Scientist: This site mixes greasy side chains with amides and charged groups, mostly on helices. How does a binder cover the hydrocarbon without stranding polar groups away from water? The target is shikimate kinase from Candidatus Gottesmanbacteria, and the binder is a nanobody, numbered sequentially along its chain.

Target: MNIILIGMRGSGKTTIGKMLAEKLNMGFIETDAIIEKKIGESIIDIIEKSGWQKFRKIEHCIIKEVSFLNNCIISTGGGVVLNNKNVKLLKNNGIIIWLDTDVNILINRIGNNYHRPFLTNKKTAKEDITEAYNNRIIFYKNASSVKIVNNDYPIATVNIIINLFLKLDPYVKFKN

Starting nanobody: EVQLVESGGGLVQAGGSLRLSCVASGITIEDIAMAWYRQPPGNERDWVATILDTIIRYADSVKGRFTVSRDNAKNTLYLQMNSLEPEDTATYYCWDDPGQIWGQGTLVTVSS

A model of the two together, with the target as the first chain:
């Protein structure tokens, strides 16, 4: 069984995912990193050069590949849930956990990194992040089996997820 | 290659109805997040409704009056607008969220 992390950029999916993988003795997969490695370009460059449609096709292909894995923490891009075929693939062999982080915290974590394209036509990163969050919240809710608030120290979030996962898959060995 | 073409706008009296269509080409809309937005004259685009699979959400200002539906065989998104008010006057846009594609828009004018 896999653990699938969904949520906005800046919600802590990579940090939480790496910690979970270590403590649960599971593999760690980051879908955006796989895309960049396979294509040889950054996500930003792929979108600027080939457009969002091409990026979403590549993303869906990677979701197919990783959905066949076992015993992995899979950290997904923020837009994976916009295509229900992705969600169906990931649910077949995994539990989907939504990492929900307050918009103001997302803004602070992202605010000095303006190198990503805006998801909206807003003029500031704060406005763009807020509108994108509001537009996507329903998709995260509908795709996930459980929501975990990630506003505090990462270890608190990790412990909540470990306790949940051990109830669902008792054969997984907890590491310290 | 992805295009969204809205149609069905026009002039209607308050209390009337219109059905807007959005025909998609270059993508299959069945399994992706799609939305309706509207831009009143001189204002920013406002969210109207969203559909993903069987999940549909409406803005409070249109809830109970507007209905979103999808015909997967025609690859077409619909907005049924009933009990129209002058405040509903706007250009209406279809939105492909994962592809970040807007349609060209269709103008709806509601006269009193």
């Amino acid at each position: 069984m896999n653990i699938i992390l969904i949520g906005m950029r800046g919600s802590g999916k990579t940090t939480i995912g790496k910690m979970l993988a270590e403590k649960l003795n599971m593999g760690f997969i980051e879908t955006d990193a796989i895309i960049e490695k396979k294509i040889g370009e950054s996500i930003i460059d792929i979108i600027e050069k080939s457009g969002w449609q091409k990026f979403r096709k590549i993303e869906h292909c990677i979701i197919k590949e990783v959905s066949f894995l076992n015993n992995c923490i899979i950290s997904t891009g923020g837009g994976v849930v916009l295509n229900n075929k992705n969600v169906k693939l990931l649910k077949n062999n995994g539990i989907i956990i939504w990492l929900d982080t307050d918009v103001n915290i997302l803004i602070n974590r992202i605010g000095n990194n303006y190198h990503r394209p805006f998801l909206t036509n807003k003029k500031t990163a704060k406005e763009d992040i807020t509108e994108a969050y509001n537009n996507r919240i329903i998709f995260y809710k509908n795709a996930s089996s459980v929501k975990i608030v990630n506003n505090d120290y990462p270890i608190a979030t990790v412990n909540i997820i470990i306790n949940l996962f051990l109830k669902l898959d008792p054969y997984v060995k907890f590491k310290n | 290659e992805v295009q969204l073409v809205e149609s069905g706008g026009g002039l209607v009296q308050a209390g009337g109805s219109l059905r807007l269509s959005c025909v998609a080409s270059g993508i299959t809309i069945e399994d992706i997040a799609m939305a309706w937005y509207r831009q009143p004259p001189g204002n920013e685009r406002d969210w109207v409704a969203t559909i993903l699979d069987t999940i549909i959400r409406y803005a409070d200002s249109v809830k109970g009056r507007f209905t979103v539906s999808r015909d997967n065989a025609k690859n077409t998104l619909y907005l049924q607008m009933n009990s129209l008010e002058p405040e509903d006057t706007a250009t209406y846009y279809c939105w492909d969220d994962p592809g970040q594609i807007w349609g060209q828009g269709t103008l709806v004018t509601v006269s009193s």

Colleague: The structures and binding effects are all computed rather than measured, so they could be mistaken. Each mutant is compared with the reference, meaning the best design so far.

Scientist: The binder's P98, in CDR3, rests against the target's R56 and L82, and its backbone hydrogen-bonds to R56. If we make P98V, do we lose affinity?

Colleague: Yes, predicted affinity falls sharply, and no reliable bound arrangement emerges. Proline's ring restricts the backbone, so it may help hold the loop in shape.

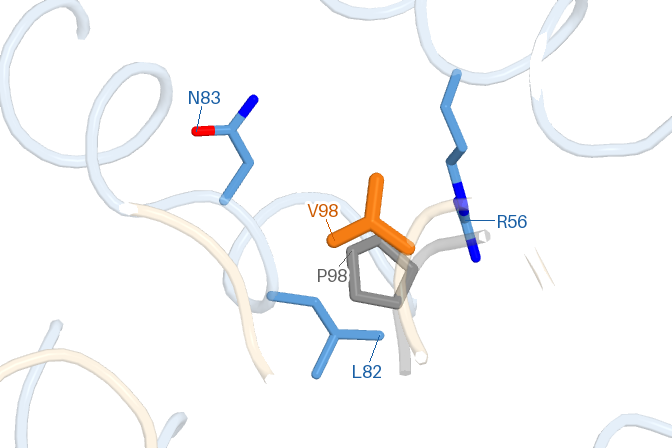
P98V near R56, L82 and N83, with the old side chain gray, the new one orange and target residues blue. Only one of the repeated predictions is pictured each time, with dashes for its possible hydrogen bonds; the description keeps to bonds found in a majority of the models.

Scientist: Predict the consequence of G26R with L52V for target engagement. In CDR1, G26 grazes the target's Q53; in CDR2, L52 lies against its F139.

Colleague: Probably weaker engagement. The arginine finds no lasting partner, while valine still meets F139. A shorter side chain may cover that ring less well, but either swap could be responsible.

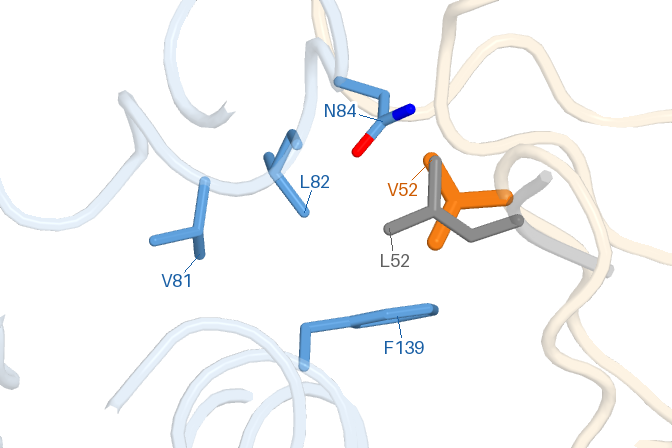
L52V with the target's V81, L82, N84 and F139.

Scientist: I32, in CDR1, leans on the target's N83. Is I32S likely to strengthen binding?

Colleague: No, it probably weakens it. Serine only brushes the target's L82, and the N83 contact goes. The binder's D31 gains a salt bridge to K85, which apparently cannot repay the lost packing.

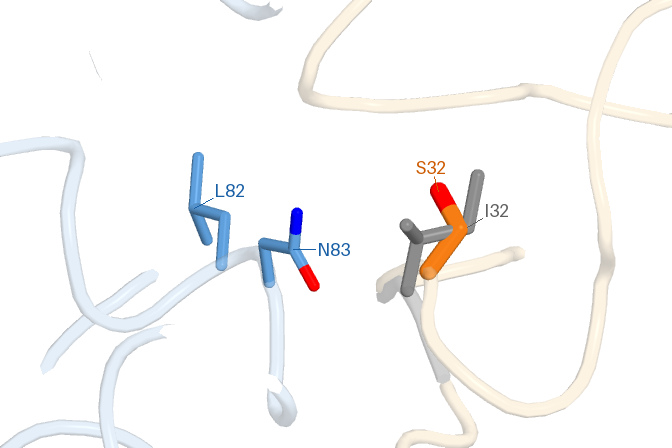
I32S with the target's L82 and N83.

Scientist: In CDR2, D53 hydrogen-bonds to the target's N84, and I55 touches its I138 and N142. If we make D53Q and I55V, do we lose affinity?

Colleague: Yes, the prediction is a large loss, with no dependable placement of the nanobody. Glutamine is longer and uncharged, and valine has less reach than isoleucine, but their effects can't be separated.

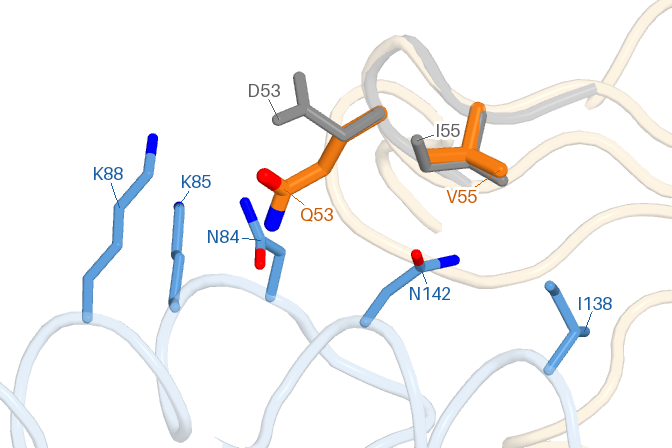
D53Q and I55V overlaid on the reference pose, near the target's N84, K85, K88, I138 and N142.

Scientist: Q100, in CDR3, sits against the target's W52. What does Q100E do to engagement?

Colleague: Probably much weaker engagement, and the model no longer settles on a complex. The shape is nearly unchanged, which points to chemistry: glutamate cannot donate a side-chain hydrogen bond, and its charge may be costly beside tryptophan.

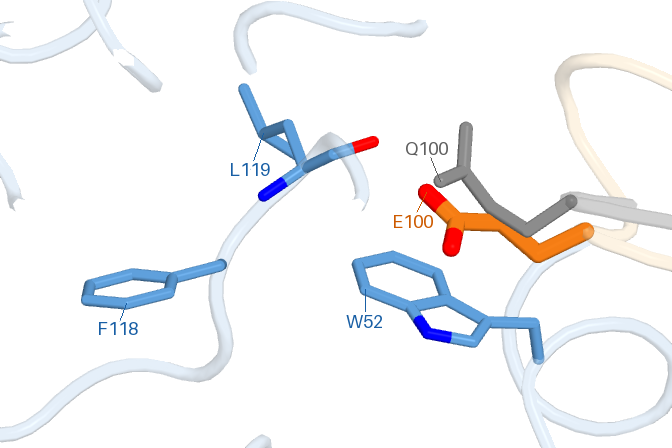
Q100E with the target's W52, F118 and L119.

Scientist: D31, in CDR1, makes a backbone-to-backbone hydrogen bond with the target's N84 and touches K85. R57, in CDR2, lies on the target's I138. Is D31E with R57G likely to strengthen binding?

Colleague: No, it probably weakens it greatly, leaving the docking uncertain. Glycine removes the side chain covering I138, and glutamate shifts a charge outward. Either could matter.

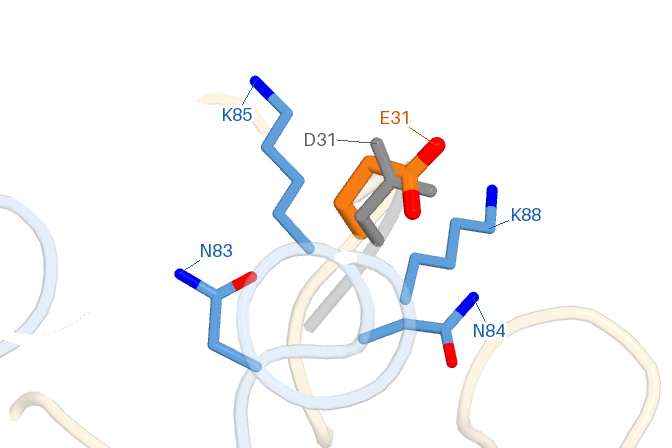
D31E with the target's N83, N84, K85 and K88.

Scientist: D97, in CDR3, contacts the target's L82. Does D97S cost us affinity?

Colleague: Yes, predicted affinity drops steeply, and no convincing pose remains. The L82 contact alone hardly explains that. The target's R136 is nearby, so the negative charge may be what counts.

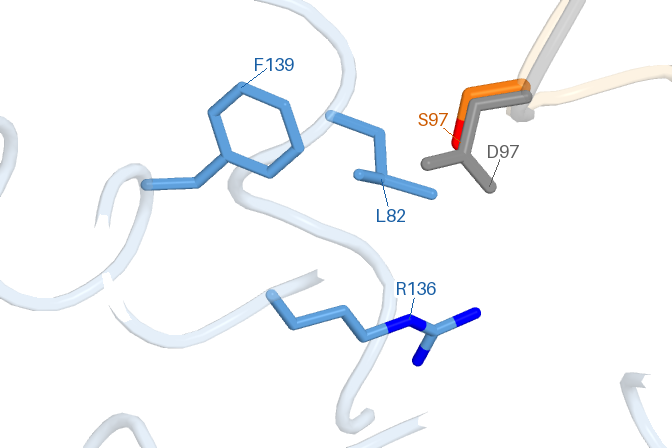
D97S overlaid on the reference pose, near the target's L82, R136 and F139.

Scientist: G99, also in CDR3, only skims the target's W52. Predict the consequence of G99N.

Colleague: Probably stronger engagement, so this mutant becomes the reference. Asparagine settles against the target's Q53. It plausibly adds a polar surface suited to that amide, and may steady a loop that glycine leaves flexible.

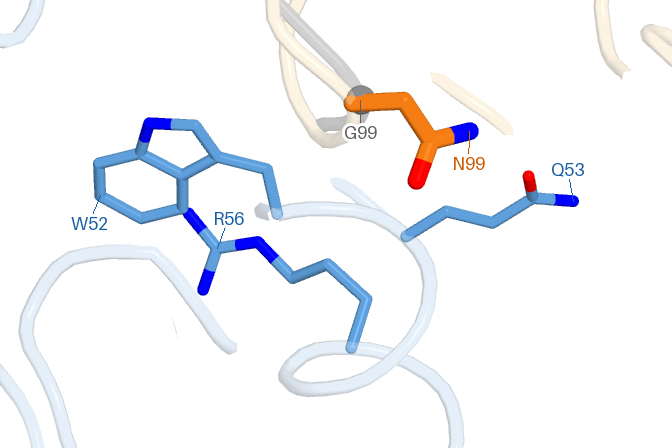
G99N with the target's W52, Q53 and R56.

Scientist: In this reference, the binder's I55 rests on the target's N142. Is I55S likely to strengthen binding?

Colleague: Yes, likely, and I55S joins G99N in the reference. Serine hydrogen-bonds to N142. A hydroxyl seems a better partner for that amide than hydrocarbon, which can cover it but cannot satisfy it.

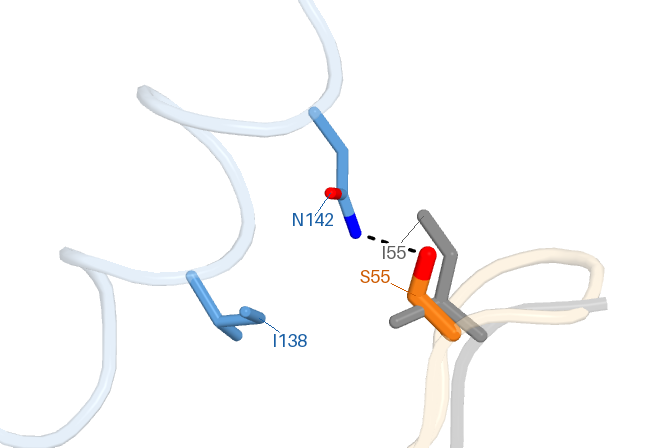
I55S with the target's I138 and N142.

Scientist: The binder's I32 still leans on N83, while its D53 now makes only glancing contact with N84. If we make I32L and D53L, do we lose affinity?

Colleague: Yes, affinity is predicted to fall. The leucines lie against N83 and N84 respectively, and the binder's D31 gains packing and a hydrogen bond with N84. Those contacts don't explain the loss. Altered branching at 32 or the missing carboxylate at 53 might.

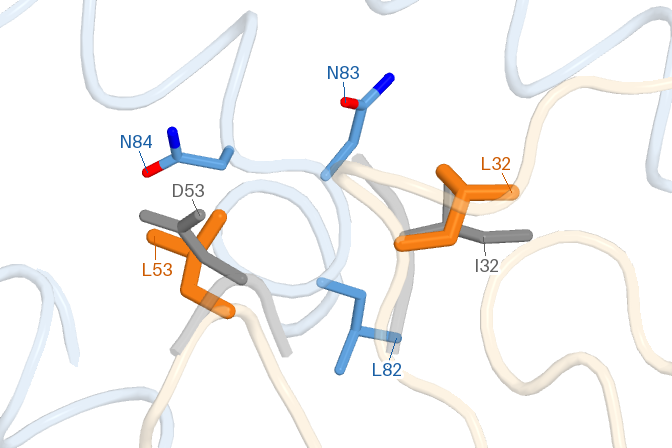
I32L and D53L with the target's L82, N83 and N84.

Scientist: The binder's L52 now touches both L82 and F139 on the target. What should L52F do to engagement?

Colleague: Probably far weaker engagement. Phenylalanine keeps those neighbors and spreads onto N83, N84 and N142. Elsewhere, the binder's V2 meets Q53 and its D31 forms a salt bridge with K85. The ring may be crowding polar groups, so wider contact need not mean a better fit.

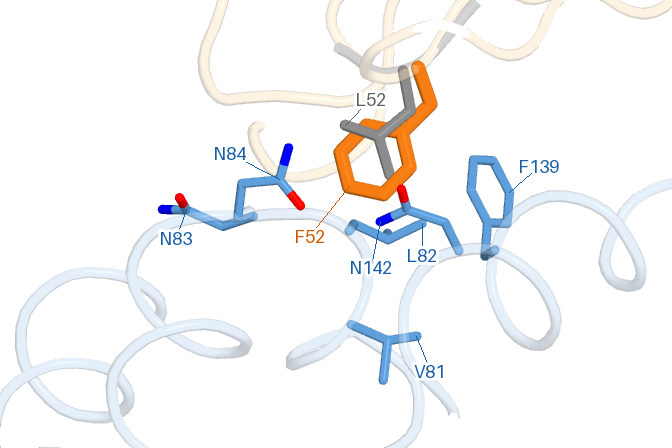
L52F with the target's V81, L82, N83, N84, F139 and N142.

Scientist: With N99 and S55 in place, P98 retains its backbone bond to R56 and its packing against R56 and L82. Is P98V likely to strengthen binding here?

Colleague: No, it probably weakens it. This time the modelled complex holds, and valine preserves those interactions. Since the contacts don't account for the difference, backbone restraint remains a reasonable explanation in both backgrounds.

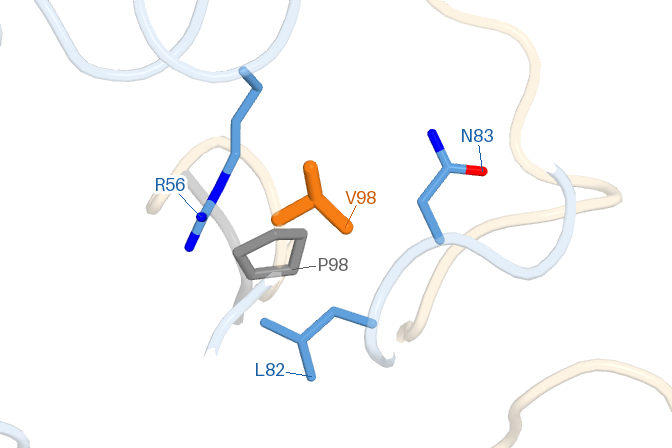
P98V with the target's R56, L82 and N83.

Scientist: A33, in CDR1, nestles against the target's L82 and F139, with a hydrogen bond between its backbone and that of L82. Do we lose affinity with A33L?

Colleague: Yes, a large loss is expected, with no trustworthy docking. Bonded backbones sit close together, so there is probably room for a methyl group but not for leucine.

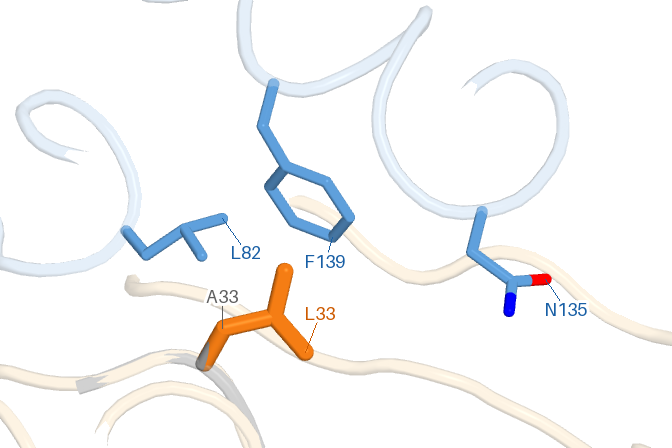
A33L with the target's L82, N135 and F139.

Scientist: In CDR2, T50 touches the target's F139, while R57 lies on I138 and hydrogen-bonds to the backbone of N134. Predict the consequence of T50A with R57D.

Colleague: Probably stronger engagement, and both swaps enter the reference. Alanine keeps F139, and aspartate keeps I138 while losing the N134 bond. The binder's S55 also now packs against N142. Removing a hydroxyl beside the ring may help, as may negative charge facing a site rich in basic residues, but neither swap is assessed alone.

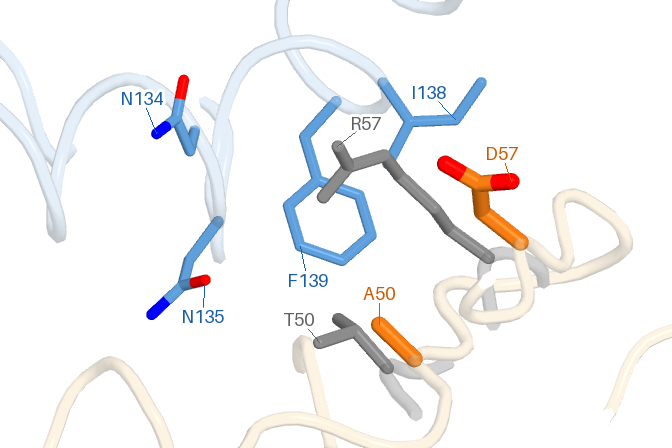
T50A and R57D with the target's N134, N135, I138 and F139.

Scientist: Also in CDR2, I51 just grazes the target's F139, and S55 both touches and hydrogen-bonds to N142. Is I51F with S55G likely to strengthen binding?

Colleague: No, it probably weakens it severely, and the nanobody's position becomes uncertain. Glycine has no hydroxyl to offer N142, and a bulky ring at 51 could distort the loop. Either or both may be to blame.

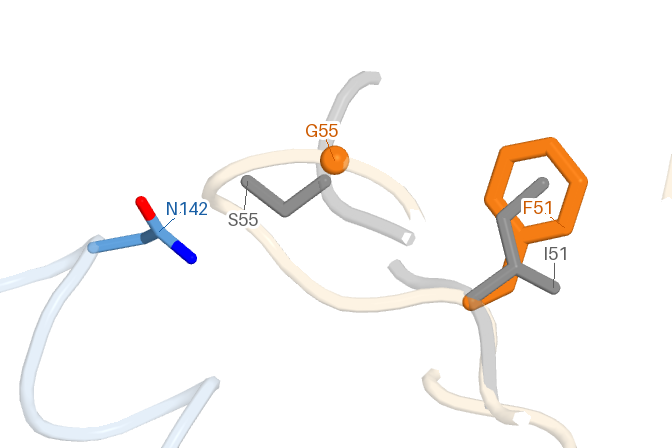
I51F and S55G overlaid on the reference pose, near the target's N142.

Scientist: Given that faint contact between I51 and F139, if we make I51T alone, do we lose affinity?

Colleague: No, predicted affinity is about the same, and the reference keeps isoleucine. Threonine is similarly branched and just as marginal to F139, so this side chain seems to contribute little directly.

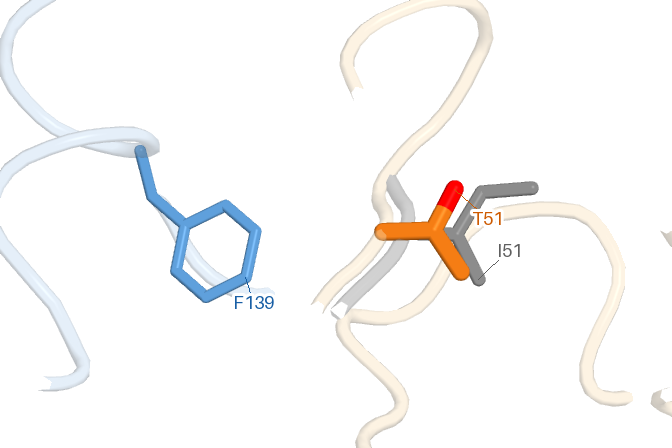
I51T with the target's F139.

Scientist: Which design comes out best overall?

Colleague: The one carrying T50A, I55S, R57D and G99N. It is predicted to bind far better than the start, with a confidently modelled interface.

Final nanobody: EVQLVESGGGLVQAGGSLRLSCVASGITIEDIAMAWYRQPPGNERDWVAAILDTSIDYADSVKGRFTVSRDNAKNTLYLQMNSLEPEDTATYYCWDDPNQIWGQGTLVTVSS

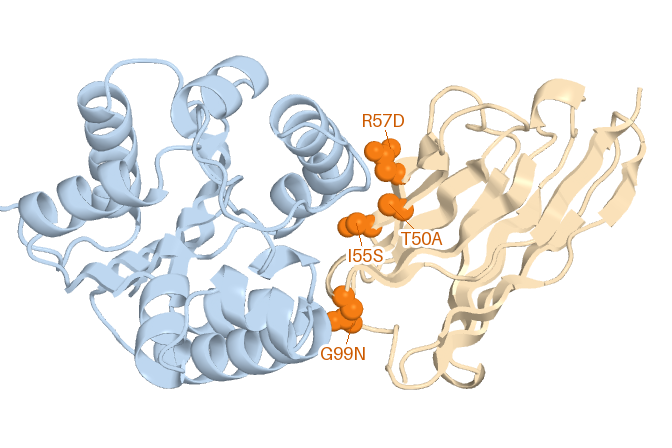
The whole final complex, with the target pale blue, the binder pale orange and side chains that differ from the start as orange spheres.

Scientist: So what does this target want from a binder?

Colleague: The predictions favor a close, compact fit over its L82 and F139, supplied by the binder's A33, A50 and L52. Backbone hydrogen bonds from D31 and A33 to the target's N84 and L82 anchor CDR1, with isoleucine preferred to serine at 32.

Around that core they favor polar partners: S55 for the target's N142, D53 for N84 and N99 for Q53. D57 lies on I138, though its benefit is seen only together with A50. In the final model, D97 forms a salt bridge with the target's R136, as framework E44 does with K122. CDR3 also does best with P98 against R56 and L82, and a neutral Q100 that touches W52 and L119 and hydrogen-bonds to the L119 backbone.

They argue against extra bulk at 33 or 52, a negative charge at 100, and giving up the aspartate at 97 or the proline at 98.